The target is photosystem II extrinsic protein U from Picosynechococcus sp., a subunit that helps stabilize the oxygen-evolving complex. The site is a largely helical surface that includes a short connecting loop, and the binder is an antibody Fv. All structures and outcomes described here are computational predictions, untested by experiment.

The target sequence is: ERVNPADKVLESEYGKKIDLNNASVRLFRELRGFYPTLAKRIIENAPYDSVEDVLNIPDLSEKQLARLEENLERFTVTPPADVFIDGDQRLNTGDY

The starting design is: VH: QITLKESGPTLVKPTQTLTLTCTVSGFSLTEFKVHWIRQPPGKALEWLGVIWKLGFINYNAAFMSRLTITKDNSKNQVVLTMNNMDPVDTATYYCARPAEGKFALFYWGQGTLVTVSS VL: DIQMTQSPSSLSASVGDRVTITCKASQDIYDDLAWYQQKPGKAPKLLIYDASSRATGVPDRFSGSGYGTDFTFTISSLQPEDIATYFCQQYYIAPSTFGQGTKLEIK

This is the structural model for those sequences.
Amino acid sequence: ERVNPADKVLESEYGKKIDLNNASVRLFRELRGFYPTLAKRIIENAPYDSVEDVLNIPDLSEKQLARLEENLERFTVTPPADVFIDGDQRLNTGDY
Amino acid sequence: QITLKESGPTLVKPTQTLTLTCTVSGFSLTEFKVHWIRQPPGKALEWLGVIWKLGFINYNAAFMSRLTITKDNSKNQVVLTMNNMDPVDTATYYCARPAEGKFALFYWGQGTLVTVSS
Amino acid sequence: DIQMTQSPSSLSASVGDRVTITCKASQDIYDDLAWYQQKPGKAPKLLIYDASSRATGVPDRFSGSGYGTDFTFTISSLQPEDIATYFCQQYYIAPSTFGQGTKLEIK
Repeated sequence: ERVNPADKVLESEYGKKIDLNNASVRLFRELRGFYPTLAKRIIENAPYDSVEDVLNIPDLSEKQLARLEENLERFTVTPPADVFIDGDQRLNTGDY
Repeated sequence: QITLKESGPTLVKPTQTLTLTCTVSGFSLTEFKVHWIRQPPGKALEWLGVIWKLGFINYNAAFMSRLTITKDNSKNQVVLTMNNMDPVDTATYYCARPAEGKFALFYWGQGTLVTVSS
Repeated sequence: DIQMTQSPSSLSASVGDRVTITCKASQDIYDDLAWYQQKPGKAPKLLIYDASSRATGVPDRFSGSGYGTDFTFTISSLQPEDIATYFCQQYYIAPSTFGQGTKLEIK
């Protein structure tokens, strides 16, 4: 079991937030209408400097923009981890 | 009763800046996005832009260089500003909003005709 | 930008006739299409949204169908008060775009 050192702080206001820069695509299954298509777009357009920057992803439909706006409070951004530099590891659905 | 009403000058001169205000009633600007659309006389409707509940704005790229949309939630006002007006900008200007959970434009203001001429 | 091509541009029909108007989108818009009625000097009035759903208070004679790129608006039995211009709008992706309109007259 890995415990993120910041998890305690996030539980007060930002707990259970999805990190737009580091979360795997699977975590977006928690948000209705995000997985897999919108989640892929979010990951492909990372990194973001602020949560609101996710609304600037090009060529989103009005429905996709509405879903992002409705869920902005569910997101956070942290500096991208080095392991995600090659671009595709976040899009893996895992080994099983 | 949901209403939107456009107000502002009806005549502007070329090169001047147009400012129109959409005053809303019966709903909060924190709950619904508001669109601006115009219609030149005898021509098709042209979408200008939309301001979302949290203040994000999409502009029509054709107007983006001279168009600004803002709002004041406490005053129930959405403001359109368009710089460098030209006679081709003569049109009826509308504000409109969708219904809850929908994207089509259920509620329209009555519109205001803005004429651009010397 | 998605272009909306509407036909016909004008139409003359008799009371009681079935009237059909079409819109074609230049790319897939799924069902993100609305139909509006506009009478002279008035703001547009929404009739159909999401391609086939009637807005509240719109009579049963108005209907819409289609998905993807080809859409149809139908008045099943034309009434005198249906004289107006009708147009479609896509709202799939910004900028939202409108058909050029179909002017409907009664013979």

Numbering runs sequentially along each chain and follows no antibody convention. On the target, the site comprises helical residues L55, N56, E62, K63, L65, A66, E69, E70 and L72, together with loop residues D59, L60 and S61. Each candidate is made from and compared with the baseline, the best design up to that point.

The first candidate carries heavy-chain F103W, enlarging a CDR-H3 ring that rests against target E62, K63 and A66. It is predicted to bind far more weakly. No reliable binding arrangement emerges, perhaps because the indole is too large for the space beside the helix.

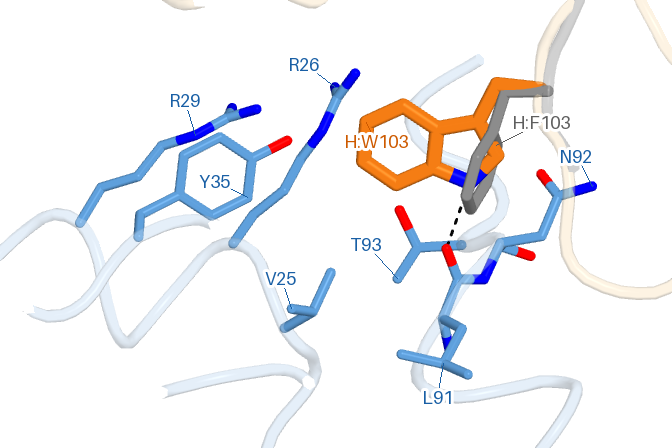
Heavy-chain F103W is shown with the old binder laid onto the new pose, the old side chain gray, the new one orange, and target residues including R26, R29 and Y35 blue. Throughout, dashed lines are the polar contacts of just the one model drawn; the text follows the consensus of the predictions, so the two can differ.

Heavy-chain F56V shrinks the CDR-H2 residue that lies against target L55. Predicted binding is weaker, and the antibody's placement becomes uncertain. Valine is still hydrophobic, but it probably covers the leucine less well than a phenyl ring does.

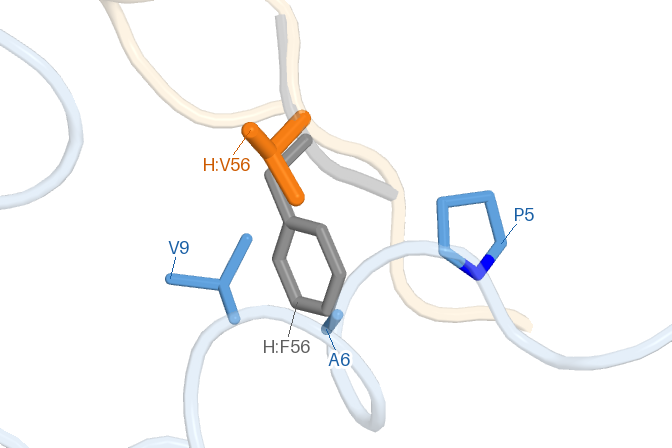
Heavy-chain F56V appears with target P5, A6 and V9, the old binder overlaid on the new pose.

Light-chain I93V and A94K come together in CDR-L3, where I93 contacts target D59 and L60 and A94 grazes target E62. The pair is predicted to bind much more weakly and has no well-defined pose. Either lost packing or the added bulk and charge could be responsible.

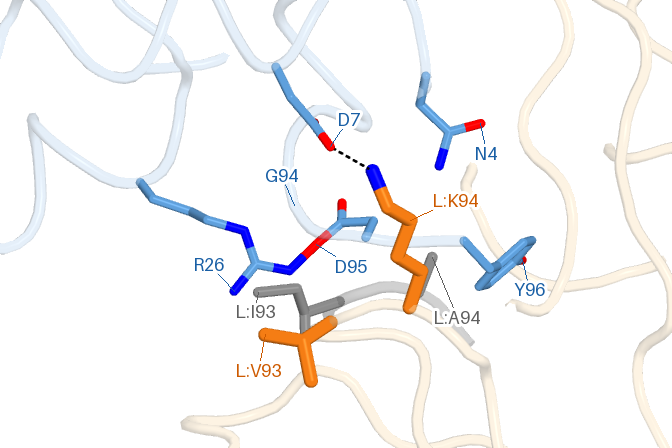
Light-chain I93V and A94K appear with target N4, D7, R26 and Y96, the old binder overlaid on the new pose.

In CDR-L1, light-chain D31Y replaces an aspartate that forms a salt bridge with target K63. Much weaker binding is predicted, with no dependable placement. Tyrosine cannot supply the negative charge, which suggests that pairing with this lysine matters.

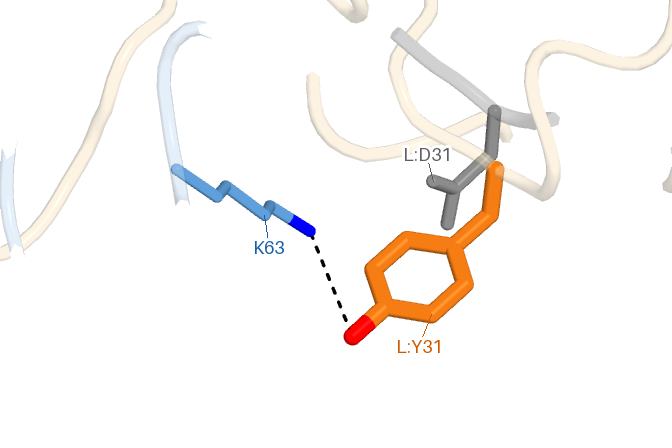
Light-chain D31Y is shown with target K63.

The next candidate combines heavy-chain W52Y and F103R. The tryptophan spans target E62, L65, A66 and E69, while the phenylalanine meets target E62, K63 and A66. This candidate is predicted to bind far more weakly. Its pose is unresolved, plausibly because the helix loses aromatic cover, although the two effects cannot be separated.

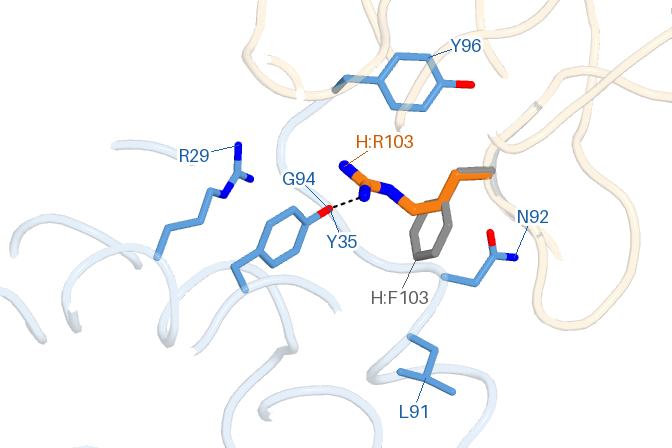
Heavy-chain F103R appears with target R29, Y35 and Y96, the old binder overlaid on the new pose.

Light-chain I93K puts a positive charge in place of the isoleucine lying against target D59 and L60. The prediction is for much weaker binding. No trustworthy pose remains, so in this background the prospect of pairing with target D59 apparently does not make up for losing the branched side chain.

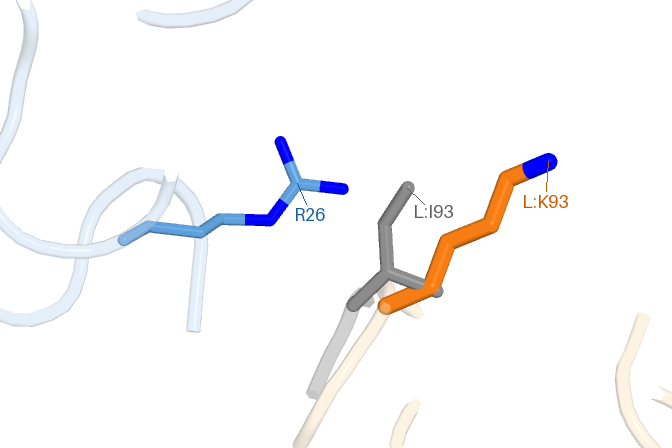
Light-chain I93K appears with target R26, the old binder overlaid on the new pose.

Heavy-chain F56R exchanges the ring beside target L55 for a long, charged side chain. The antibody is predicted to bind far more weakly and cannot be placed with confidence. Taken with the valine result, this points to a preference for a broad nonpolar surface here.

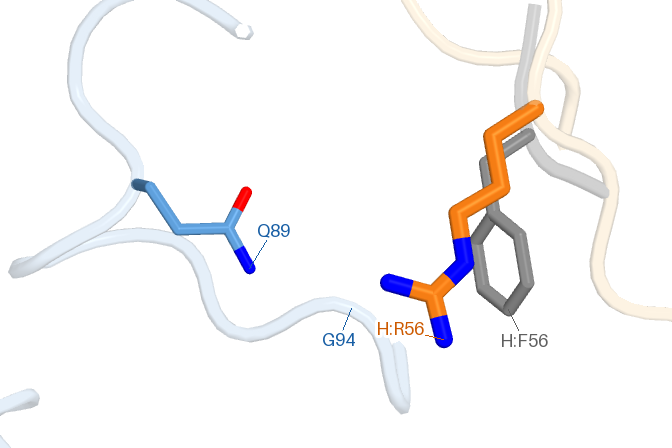
Heavy-chain F56R appears with target Q89 and G94, the old binder overlaid on the new pose.

Heavy-chain K53N and N58K both alter CDR-H2. K53 lies against target E69 and makes a backbone hydrogen bond to it, whereas N58 only brushes target E62 and L65. Predicted binding is much weaker, and the pose is uncertain. Removing a lysine from beside a glutamate may be costly, but neither change is tested alone.

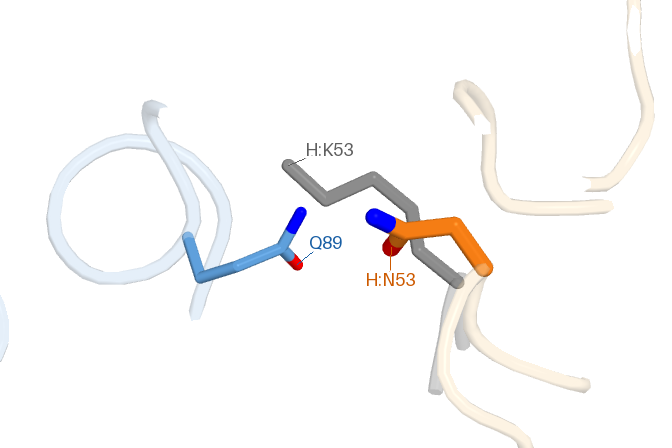
Heavy-chain K53N appears with target Q89, the old binder overlaid on the new pose.

Light-chain Y92H changes a CDR-L3 residue that contacts target S61 and shares a backbone-to-backbone hydrogen bond with target E62. It is predicted to bind more weakly. The hydrogen bond survives, but the S61 contact disappears, as does the packing of light-chain I93 against target D59 and L60. Heavy-chain L54 and F56 gain contacts with target L72 and N56, respectively, and light-chain D32 with target K63, yet these seem not to repay the looser hold on the loop.

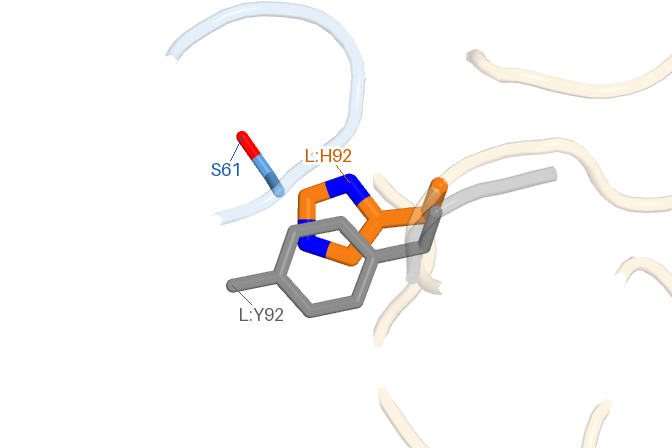
Light-chain Y92H is shown with target S61.

With the starting design still the baseline, heavy-chain E31D and K33R are made in CDR-H1. E31 has no persistent target contact, and K33 forms a salt bridge with target E62. This candidate is predicted to bind far more tightly and becomes the baseline. Heavy-chain D31 remains out of steady contact and R33 keeps the bridge. Arginine's planar guanidinium may engage the carboxylate better, but the contacts alone do not explain the gain, and credit belongs to the pair.

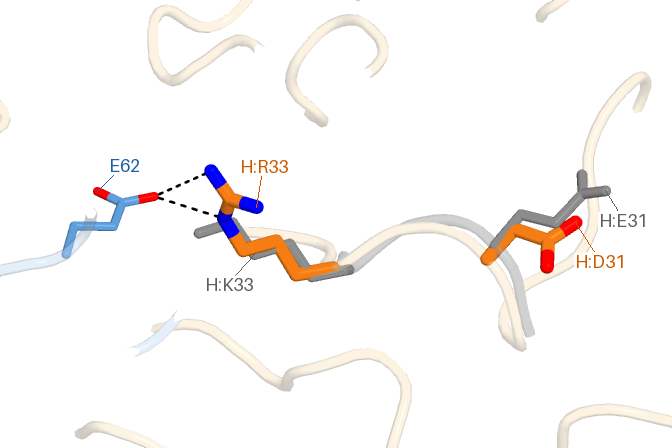
Heavy-chain K33R and E31D are shown with target E62.

Light-chain A94S adds a hydroxyl to a residue with no lasting target contact in this baseline. Binding is predicted to be much weaker, and no reliable pose is found. Direct contacts offer no explanation, though the conformation of CDR-L3 may be sensitive to this position.

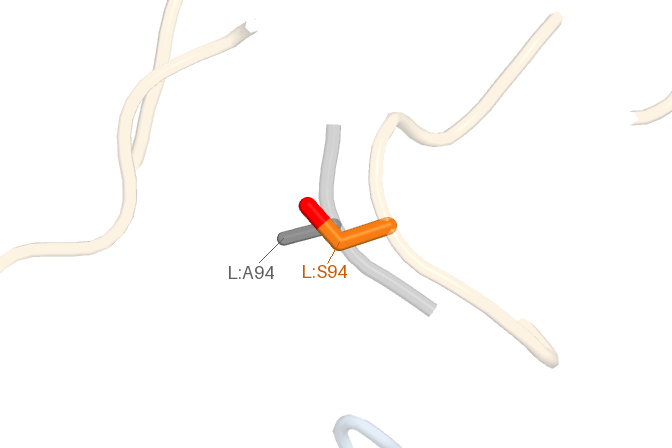
Light-chain A94S is shown with no target residue near enough to draw.

Heavy-chain L54S is paired with light-chain L33V. The heavy-chain leucine touches target E69 and makes a backbone hydrogen bond to it, while the light-chain leucine makes no consistent contact. The candidate is predicted to bind slightly more tightly, and both changes are carried forward. Serine preserves the E69 interactions and adds a hydrogen bond, and heavy-chain F56 now reaches target N56. A hydroxyl suits a neighbouring carboxylate, although the light-chain change may also contribute.

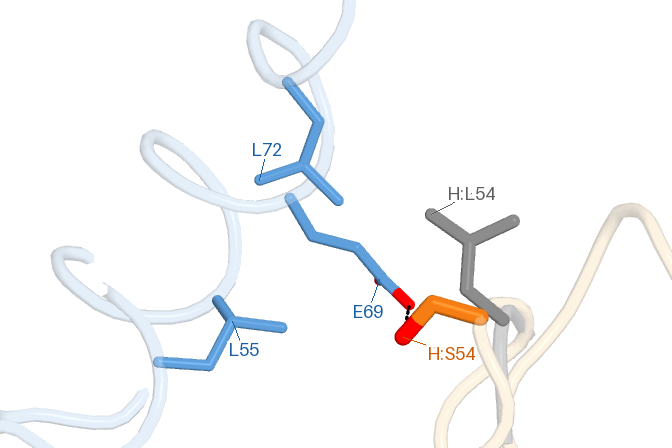
Heavy-chain L54S is shown with target L55, E69 and L72.

Heavy-chain N58Q lengthens an amide side chain that just reaches target L65. Tighter binding is predicted, making this the new baseline. The glutamine's own contact stays marginal, but heavy-chain F56 now lies against target L65, so the benefit may come indirectly through the seating of that ring.

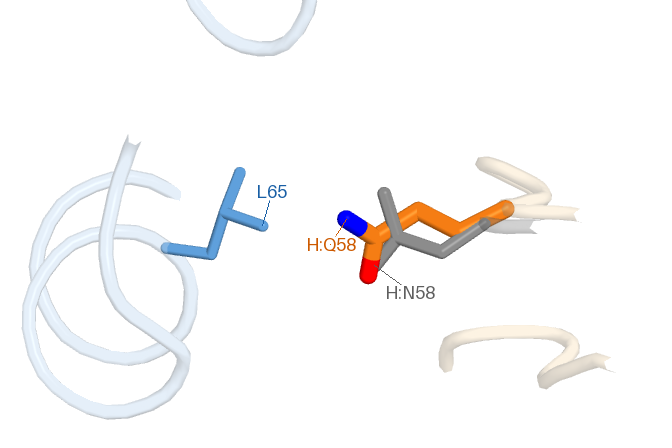
Heavy-chain N58Q is shown with target L65.

Heavy-chain S54L and F56V replace the serine hydrogen-bonded to target E69 and the ring covering target L55 and L65. The result is predicted to bind far more weakly. L54 keeps the backbone bond to target E69 and meets target L55 and L72, while V56 reaches only target L55. Heavy-chain Q58 gains a hydrogen bond to the target L60 backbone and packing with target L65, and light-chain D32 presses against target K63. However, light-chain D31 loses its salt bridge, and light-chain Y92 loses target S61 and E62. The CDR-H2 changes thus appear to shift the antibody at the light chain's expense.

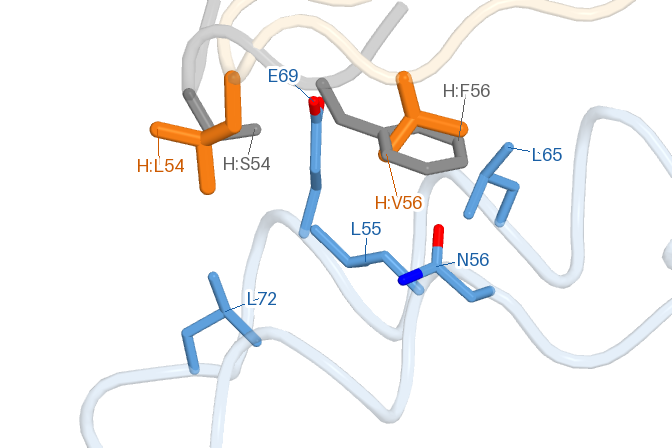
Heavy-chain S54L and F56V are shown with target L55, N56, L65, E69 and L72.

Another candidate joins heavy-chain W52K with S54N, changing the tryptophan that spans target E62, L65, A66 and E69 and the serine bonded to target E69. Its predicted binding is much weaker, with no settled pose. A flexible lysine is probably a poor substitute for the broad indole, though the asparagine may share the blame.

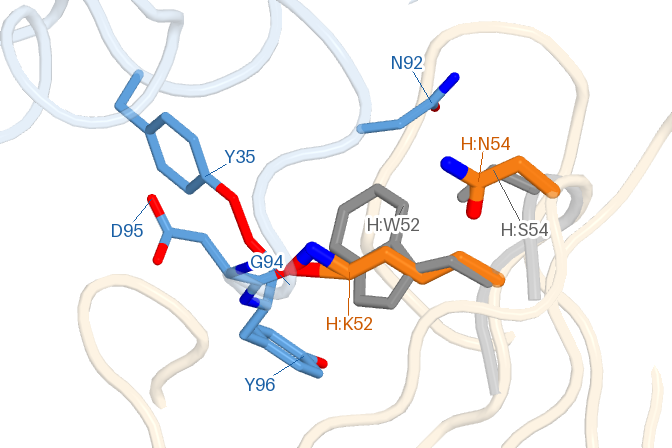
Heavy-chain W52K and S54N appear with target Y35, N92, D95 and Y96, the old binder overlaid on the new pose.

Heavy-chain H35N and S54Y alter a histidine that skims target E62 and, again, the serine at target E69. This combination is predicted to bind far more weakly. N35 has no stable target contact, and Y54 lies against target E69 and L72, keeping the backbone bond but losing serine's additional one. The ring may crowd the site, or the histidine may have supported the residues around target E62.

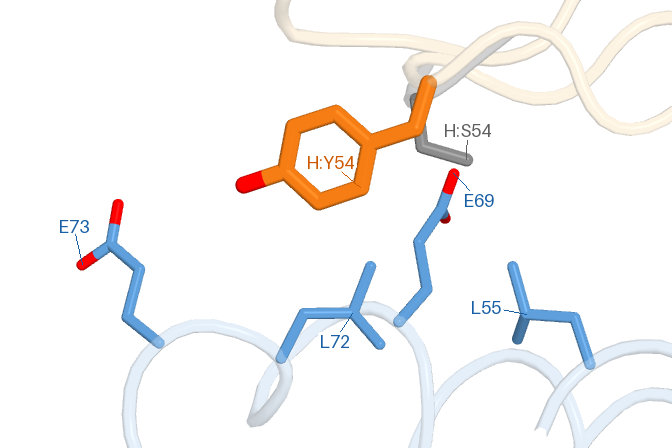
Heavy-chain S54Y is shown with target L55, E69, L72 and E73.

Heavy-chain K53G and Q58L remove the lysine side chain beside target E69 and the amide at the edge of target L65. Much weaker binding is predicted, and the placement is unreliable. Glycine could loosen CDR-H2 as well as remove a favourable charge, but the leucine's part is unknown.

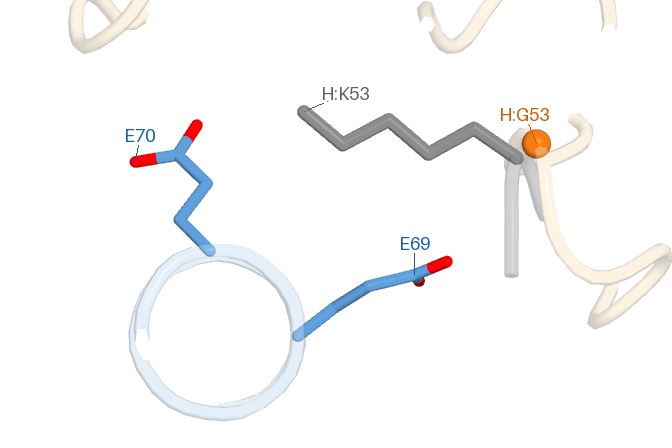
Heavy-chain K53G is shown with target E69 and E70.

Heavy-chain S54L is combined with light-chain I93K. The serine hydrogen-bonds to target E69, and the isoleucine now lies along target D59, L60 and S61. The candidate is predicted to bind about as tightly as the baseline, which is retained. L54 loses serine's additional hydrogen bond, and heavy-chain F56 loses target L65. K93 preserves the loop packing and adds both a salt bridge to target D59 and a hydrogen bond to its backbone, so gains and losses may cancel. The contrast with I93K in the starting design suggests that lysine is tolerated only when the rest of the interface holds the pose.

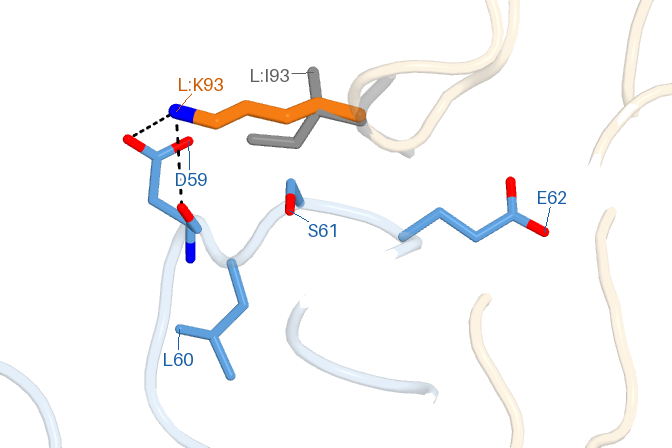
Light-chain I93K is shown with target D59, L60, S61 and E62.

The best design overall carries heavy-chain E31D, K33R, L54S and N58Q together with light-chain L33V. It is predicted to bind far more tightly than the starting design, and its interface is modelled with confidence.

Its sequence is: VH: QITLKESGPTLVKPTQTLTLTCTVSGFSLTDFRVHWIRQPPGKALEWLGVIWKSGFIQYNAAFMSRLTITKDNSKNQVVLTMNNMDPVDTATYYCARPAEGKFALFYWGQGTLVTVSS VL: DIQMTQSPSSLSASVGDRVTITCKASQDIYDDVAWYQQKPGKAPKLLIYDASSRATGVPDRFSGSGYGTDFTFTISSLQPEDIATYFCQQYYIAPSTFGQGTKLEIK

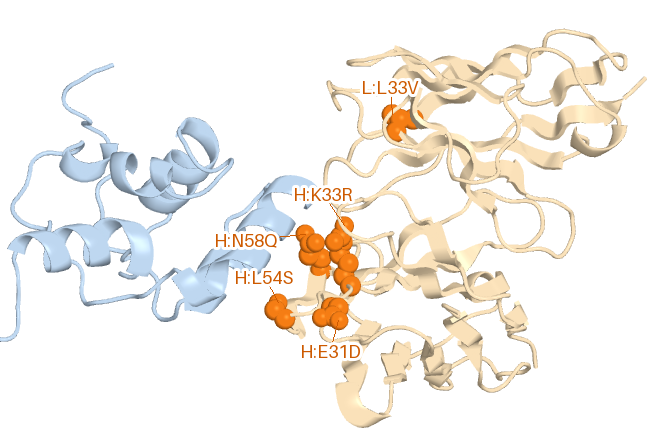
The whole final complex is shown with the target pale blue, the binder pale orange, and side chains that differ from the start as orange spheres.

The predictions favour a binder that matches the charges of the target helix and covers it with aromatic rings. Heavy-chain R33, introduced alongside E31D, pairs with target E62, and light-chain D31 and D32 pair with target K63. Heavy-chain W52 and F103 cover the surface around target A66, while heavy-chain F56 covers target L55 and L65, apparently helped by heavy-chain Q58. Target E69 is held by heavy-chain K53 and S54, where a small hydrogen-bond donor fits well but shows at most a modest advantage over leucine. At the target loop, the favoured residues are light-chain Y92 and I93, with lysine at position 93 tolerated only in a later background.

The predictions argue against shrinking or charging heavy-chain F56, enlarging heavy-chain F103, replacing light-chain D31 with a bulky neutral residue, and altering light-chain Y92 or A94. Replacing heavy-chain H35, W52 or K53, or placing tyrosine at heavy-chain position 54, also appears unfavourable, although that evidence comes only from paired changes.